Interviewer: The target is Cytochrome b5 domain-containing protein 1, from Cellia.

Target sequence: MDSKLPPTKTYFLRDEVVIHNNETSAWVIIHGVVIDITPLFTAGRKKATLKKTLQWLLAFAGQDLSLFFHNNELTPIERTNRNGERVPVFVPCLERNPATQCCWYRDPALVIGRITFHPCPVKIINTLTFHETEMIVCYEDTIGDVREKYLRYNDNAKQYEWRKDLSEGSEVGMLRMDKTLTENGYQVNLRSSVPVIWIFYILPPDTTNEADSLSGKYNPANGRSSSESEALRLTTLQ

Starting minibinder sequence: MRKISEEEYQELLEEAEEEVKEAKKKIKDKLDFHAAMVDIVEKYAAKYDDYDDDDLKYSLLAQLWKKFN

Computed backbone of the complex, before any changes:
Amino acid sequence: MDSKLPPTKTYFLRDEVVIHNNETSAWVIIHGVVIDITPLFTAGRKKATLKKTLQWLLAFAGQDLSLFFHNNELTPIERTNRNGERVPVFVPCLERNPATQCCWYRDPALVIGRITFHPCPVKIINTLTFHETEMIVCYEDTIGDVREKYLRYNDNAKQYEWRKDLSEGSEVGMLRMDKTLTENGYQVNLRSSVPVIWIFYILPPDTTNEADSLSGKYNPANGRSSSESEALRLTTLQ
Amino acid sequence: MRKISEEEYQELLEEAEEEVKEAKKKIKDKLDFHAAMVDIVEKYAAKYDDYDDDDLKYSLLAQLWKKFN
């Protein structure tokens, strides 16, 4: 199993997991590992009555189940029942993934990622539109990952330069897109001000035949632009 | 196997709930409380030979856990 790990590691905020709390999408957390248990419920969803142990498990969808497992392990804590038998304290641990016959809590096929080391608030300021967006991202996210998450606010975000600061020259202020906030020099702890990312629209290179495209119009104070770029601005307003 | 009536189920649920409520007052640790609740439910479910099928036990567990968590 370990030799075929997914090539892309994925990190989640706990709030992202909480909403996966029903039979059509059910996730749980065990010692930081995010497990998609939805397949356990879909096999009997249509016309069959859902097994009672699975109804019990479903009540925990979206929750952190680490309490029921030995510290930092995927080994259920056990108790001695009235018959003297050793059984899991969390009874649904007896259920198996019907596709693999593995115990769901240690089935690699169900693992979808990990909980972030800690959530990181960021503020993204569009210097073209003056729109400010506040997001919470994962500590492990690169600036490229943050940009991908930002696309829902501005689907043209790849046409912008992502900068750490306004006071630097254009090249020295650019963020390393393959690095995290911390690796780009931000402080992301609770006592720090929220990291600010400044994004600057990039005019396409083939505008060299248009005398008034970039040099005369794009650099007004606070990112206001002239009228010739309004069509592009309307498609990028977020 | 004896089949439980709806009326018998509700009485059983109410009796188990009272014992679970008392356990909640005494037990602060969440894991210990969960273990106590499972033990209580197994005791009550054993009265109706449904235990081998587990349906009665897990039905009671699902309702009681939702109520106390």

All complexes and binding outcomes here are computed, not measured.

Does changing the binder's histidine 34 to phenylalanine make the association less stable?

Designer: No, it is predicted to become far more stable. The starting binder has no reliable placement, whereas Phe34, on helix 2, nestles among the target's Trp56, Phe60, Phe68 and Val89. A nonpolar ring probably suits this oily patch better than polar histidine. This mutant becomes the incumbent.

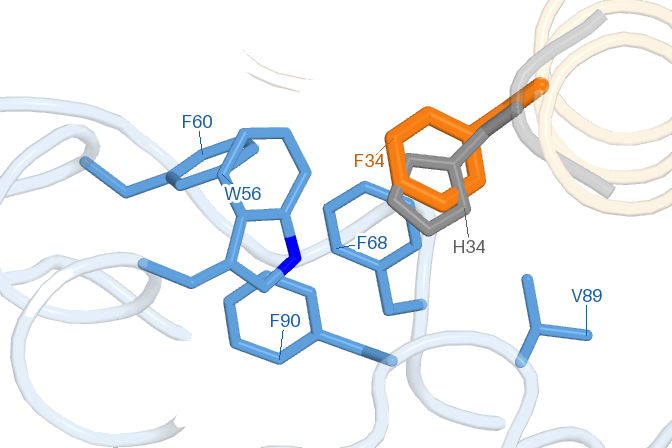
Histidine 34 to phenylalanine, with the old side chain gray, the new one orange, and target residues including Trp56, Phe60 and Phe68 blue. Each close-up shows one of several predicted models, with close polar atoms joined by dashes; the text follows the consensus of the predictions, so the two can differ.

Interviewer: Suppose someone changes aspartate 55 to asparagine, tyrosine 58 to tryptophan and alanine 62 to tryptophan. Is that an upgrade?

Designer: No, a predicted downgrade. Position 55 gives up its salt bridge to target Lys52, position 58 trades target Thr53 for Val91, and the binder shifts. Two bulky rings may be hard to accommodate, but no change is tested separately.

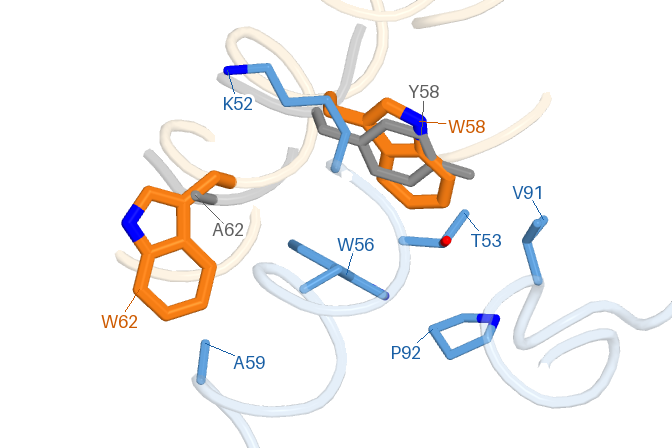
Tyrosine 58 to tryptophan and alanine 62 to tryptophan, near target Lys52, Thr53 and Trp56.

Interviewer: If we change leucine 31 to isoleucine, glutamate 42 to tyrosine and lysine 43 to aspartate, should the binder improve?

Designer: No, expect a steep decline, with no dependable binding position. In the incumbent, Leu31 touches target Leu67, Phe68, Ile77 and Val89, Glu42 pairs with target Arg79, and Lys43 grazes target Arg82. Disturbed packing and the missing salt bridge could both contribute.

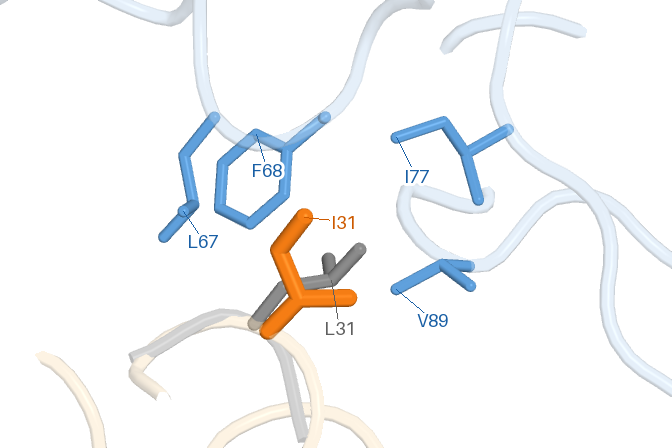
Leucine 31 to isoleucine, beside target Leu67, Phe68, Ile77 and Val89.

Interviewer: Does valine 38 to asparagine destabilize the association?

Designer: Yes, the modelled association is less stable. Val38 only brushes target Arg79, and asparagine lightly touches both that and Val89, which explains little. The binder's Phe34 also loses target Phe60, so the polar group may unsettle nearby packing.

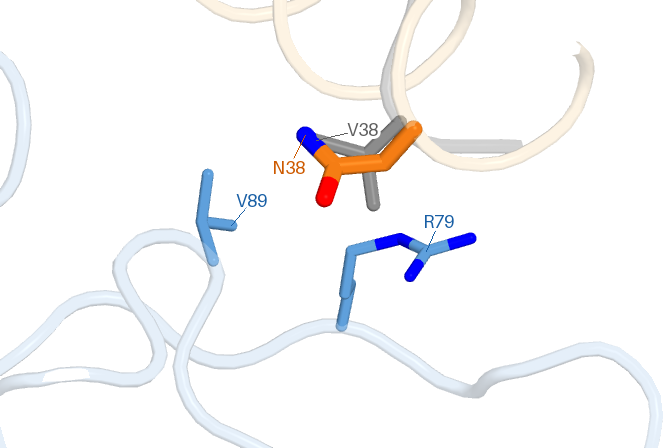
Valine 38 to asparagine, with target Arg79 and Val89.

Interviewer: Would leucine 31 to valine, phenylalanine 34 to tyrosine and glutamate 42 to arginine be an upgrade?

Designer: No, a large predicted downgrade, leaving the binder's placement uncertain. Valine shortens a nonpolar contact, tyrosine brings a hydroxyl to the oily patch, and arginine puts positive charge where glutamate pairs with target Arg79. Any of these could be responsible.

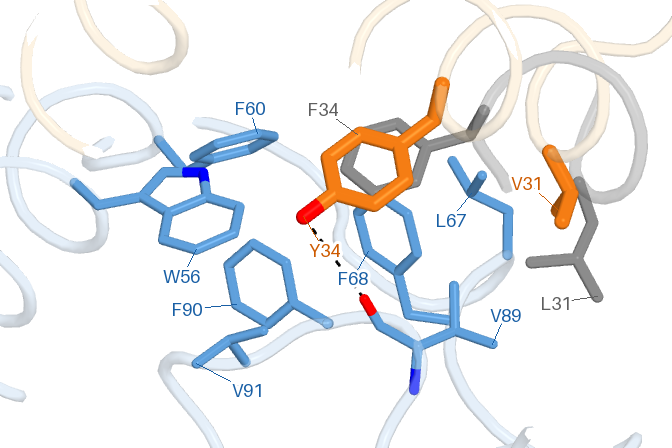
Phenylalanine 34 to tyrosine and leucine 31 to valine, near target Trp56, Phe60, Leu67 and Phe68.

Interviewer: Should we expect improvement from tyrosine 58 to serine?

Designer: No, expect a decline. The tyrosine, on helix 3, lies against target Lys52, Thr53 and Trp56, while serine reaches only Lys52. The binder's Leu31 also loses target Phe68. Serine seems too small to cover the surface that the ring does.

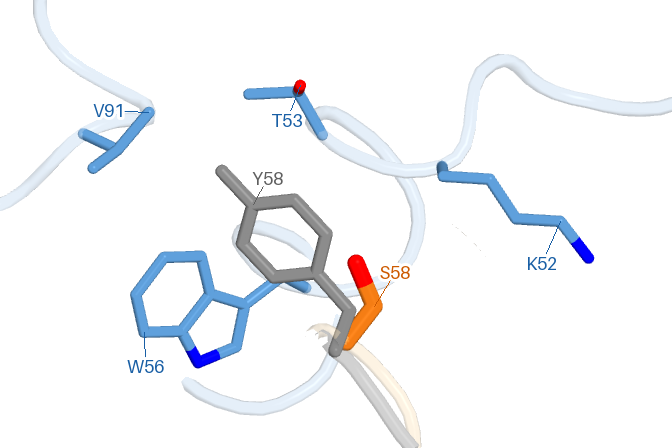
Tyrosine 58 to serine, beside target Lys52, Thr53 and Trp56.

Interviewer: Do alanine 35 to isoleucine, serine 59 to glutamate and alanine 62 to isoleucine make the complex less stable?

Designer: No, predicted stability rises, and this mutant is the new incumbent. Ile35 reaches target Val89 and Glu59 forms a salt bridge with target Lys52, where neither predecessor has a lasting contact. Ile62 keeps target Trp56 and adds target Gln55. Elsewhere, Glu42 gains target Arg82, though Leu31 loses target Phe68 and Asp55 its bridge to Lys52. The longer side chains plausibly fill gaps, but credit belongs to the set.

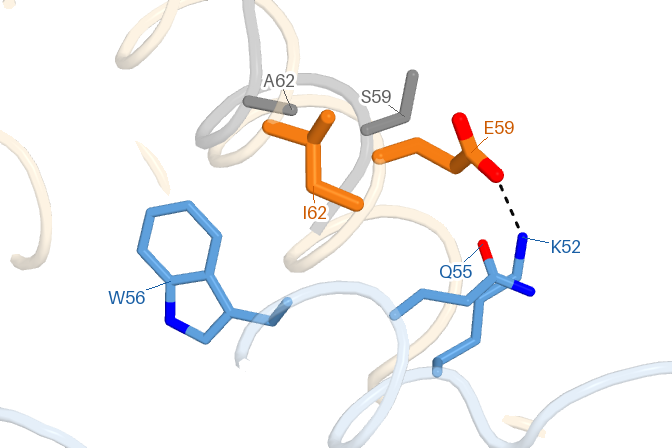
Alanine 62 to isoleucine and serine 59 to glutamate, with target Lys52, Gln55 and Trp56.

Interviewer: Suppose we change glutamate 42 to lysine and lysine 43 to methionine. An upgrade?

Designer: No, a severe downgrade in the prediction. Lys42 sets a positive charge beside target Arg79 in place of a salt bridge, and Met43 loses a faint touch on target Arg82. Repulsion is a likely cause, though the changes come together. New contacts from Leu31 to target Phe68 and Ile62 to target Ala59 do not compensate.

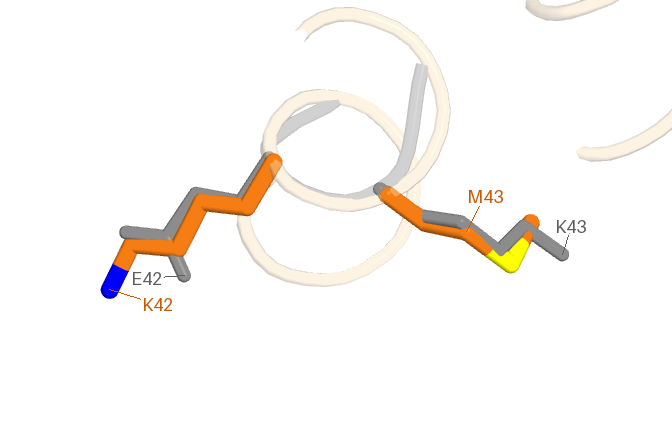
Glutamate 42 to lysine and lysine 43 to methionine, with the old binder overlaid on the new pose.

Interviewer: If we change leucine 31 to tyrosine, should binding improve?

Designer: No, expect a large decline. Tyrosine keeps target Leu67 and Ile77 and, like the binder's Val38, picks up target Phe90. But the binder moves: its Phe34 leaves target Trp56 and Phe60, and its Lys30 leaves target Leu67. The larger ring apparently gains a contact at its neighbours' expense.

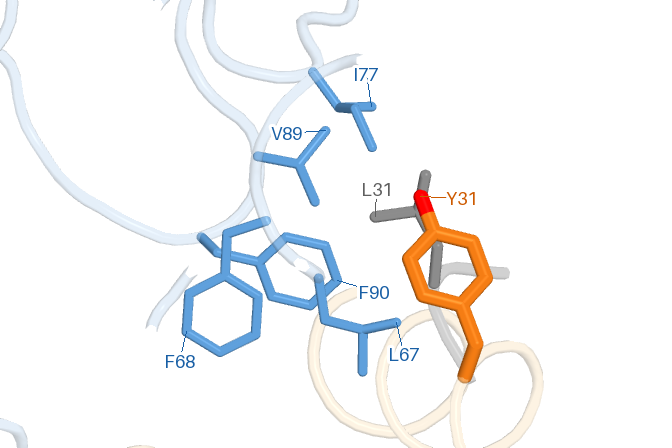
Leucine 31 to tyrosine, near target Leu67, Ile77 and Phe90.

Interviewer: Do tyrosine 58 to aspartate and tryptophan 65 to tyrosine weaken the association?

Designer: Yes, it is predicted to weaken. Both positions lose target Trp56, position 58 also loses target Thr53, and Phe34 parts from target Phe60. The smaller side chains probably leave the target's tryptophan less well covered.

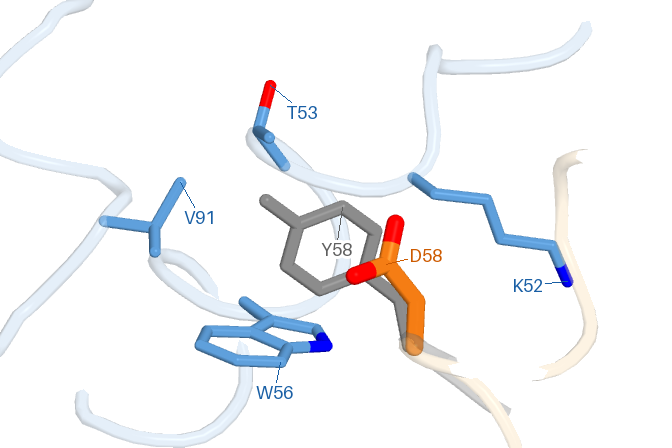
Tyrosine 58 to aspartate, with target Lys52, Thr53 and Trp56.

Interviewer: Would aspartate 55 to glutamine with isoleucine 62 to histidine be an upgrade?

Designer: Yes, a predicted upgrade, and both changes enter the incumbent. Where aspartate merely rests on target Lys52, glutamine hydrogen bonds to the target backbone at Thr49, Lys51 and Lys52, and also to Thr53. Its longer reach and ability to donate hydrogen bonds probably suit this turn into a helix. His62 exchanges target Gln55 and Trp56 for Ala59, with an unknown share in the result. Meanwhile, Phe34 trades target Phe60 for Phe90, and Glu42 gains target Asn81 and a hydrogen bond to the Arg82 backbone.

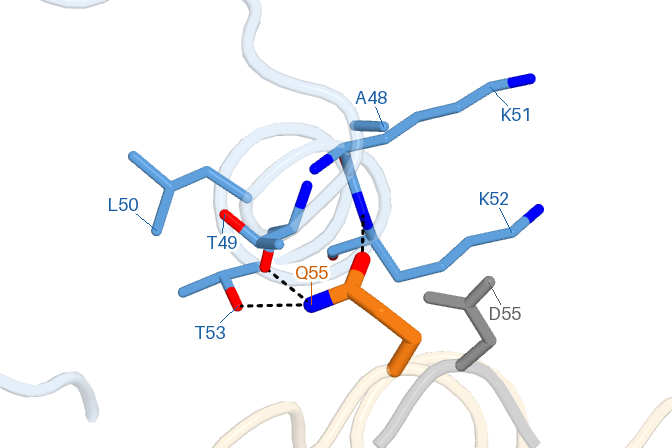
Aspartate 55 to glutamine, beside the target stretch from Ala48 to Thr53.

Interviewer: With isoleucine 35 to valine, tyrosine 58 to glutamine and leucine 61 to phenylalanine, should we expect improvement?

Designer: No, expect a sharp decline and no convincing docked arrangement. The incumbent's Ile35 covers target Val89, while its Tyr58 and Leu61 both meet target Trp56. Removing the tyrosine ring may hurt, as with serine, but the other changes could too.

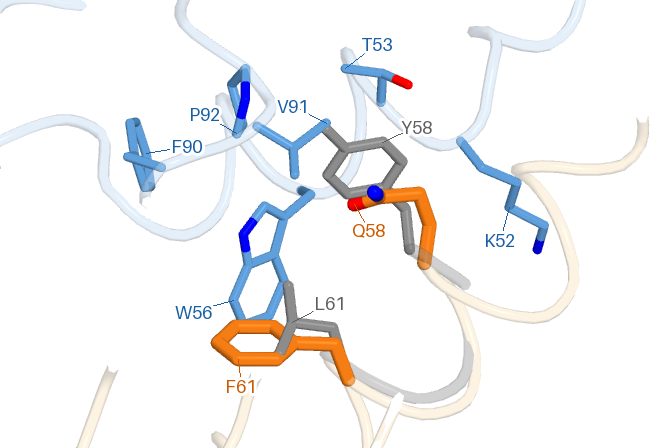
Tyrosine 58 to glutamine and leucine 61 to phenylalanine, near target Thr53, Trp56 and Val91.

Interviewer: Do tyrosine 51 to arginine and glutamine 55 to asparagine make the association less stable?

Designer: Yes, far less stable in the model. The binder's loop residue Tyr51 leans on target Asn83 and hydrogen bonds to target Glu85, whereas arginine finds no consistent partner. Asn55 still touches target Lys52 but loses glutamine's hydrogen bonds, perhaps because it is one carbon shorter. Either loss could matter.

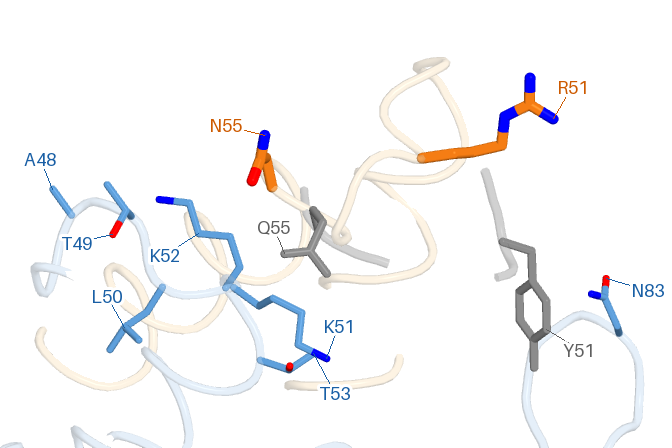
Glutamine 55 to asparagine and tyrosine 51 to arginine, with target Ala48 through Thr53 and Asn83.

Interviewer: Suppose someone changes glutamine 55 to aspartate, glutamate 59 to glutamine and histidine 62 to isoleucine. Is that an upgrade?

Designer: No, a computed downgrade. Ile62 recovers target Gln55 and Trp56, but the hydrogen bonds from binder position 55 disappear, as does the salt bridge from position 59 to target Lys52. Phe34 and Glu42 also shed their recently gained contacts. Together, the losses seem to outweigh the restored packing.

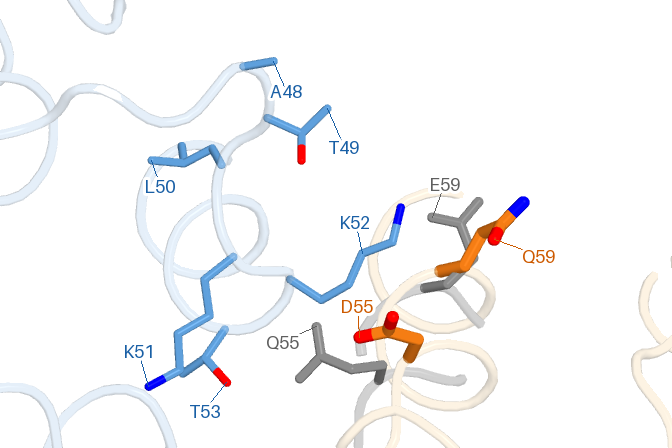
Glutamine 55 to aspartate and glutamate 59 to glutamine, beside target Thr49, Lys52 and Thr53.

Interviewer: If we change lysine 57 to tyrosine and tyrosine 58 to asparagine, should the binder improve?

Designer: No, expect a major decline. Tyr57 replaces a positive charge near target Arg79 with hydrogen bonds to that arginine and the target's Val89 backbone. However, Asn58 retains only target Trp56, and the binder repositions. Despite some new contacts along helix 2, Leu31 loses target Leu67 and Ile77, and Phe34 loses Trp56. Losing Tyr58 may mask any benefit at 57.

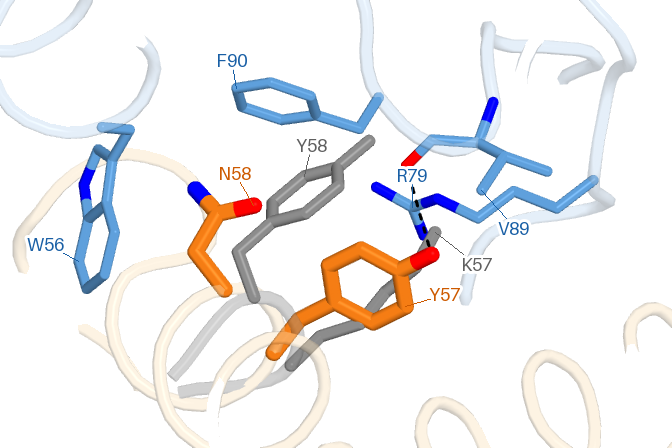
Tyrosine 58 to asparagine and lysine 57 to tyrosine near target Trp56, Arg79 and Val89, with the old binder overlaid on the new pose.

Interviewer: Which design comes out best overall?

Designer: The incumbent carrying Phe34, Ile35, Gln55, Glu59 and His62. It is predicted to bind far better than the start, with a confidently modelled interface.

Its sequence is: MRKISEEEYQELLEEAEEEVKEAKKKIKDKLDFFIAMVDIVEKYAAKYDDYDDDQLKYELLHQLWKKFN

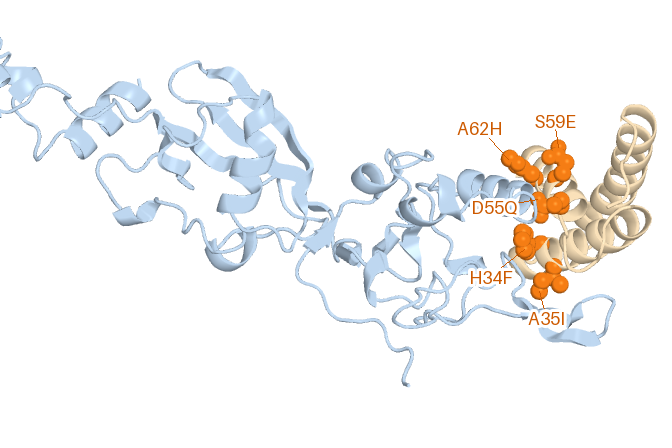
The whole final complex, with the target pale blue, the binder pale orange and side chains that differ from the start as orange spheres.

Interviewer: What does this target want from a binder?

Designer: The predictions favor a nonpolar centre. Phenylalanine at binder position 34 sits among target Trp56, Phe68, Val89 and Phe90, flanked by leucine at 31 and isoleucine at 35. The binder's Tyr58, Leu61 and Trp65 gather around that same tryptophan.

Around this centre, they favor matched polar groups: glutamates at 42 and 59 facing target Arg79 and Lys52, glutamine at 55 reaching the target backbone, and tyrosine at 51 meeting target Glu85. The evidence is cleanest at 31, 34, 38 and 58, where changes occur alone. The other preferences are inferred from contacts and combined changes.

They argue against tyrosine at 31, polar replacements at 34 or 38, positive charge at 42, shorter side chains at 55 and giving up Tyr58. They also disfavor gaining new contacts at the price of pulling the central residues off their partners.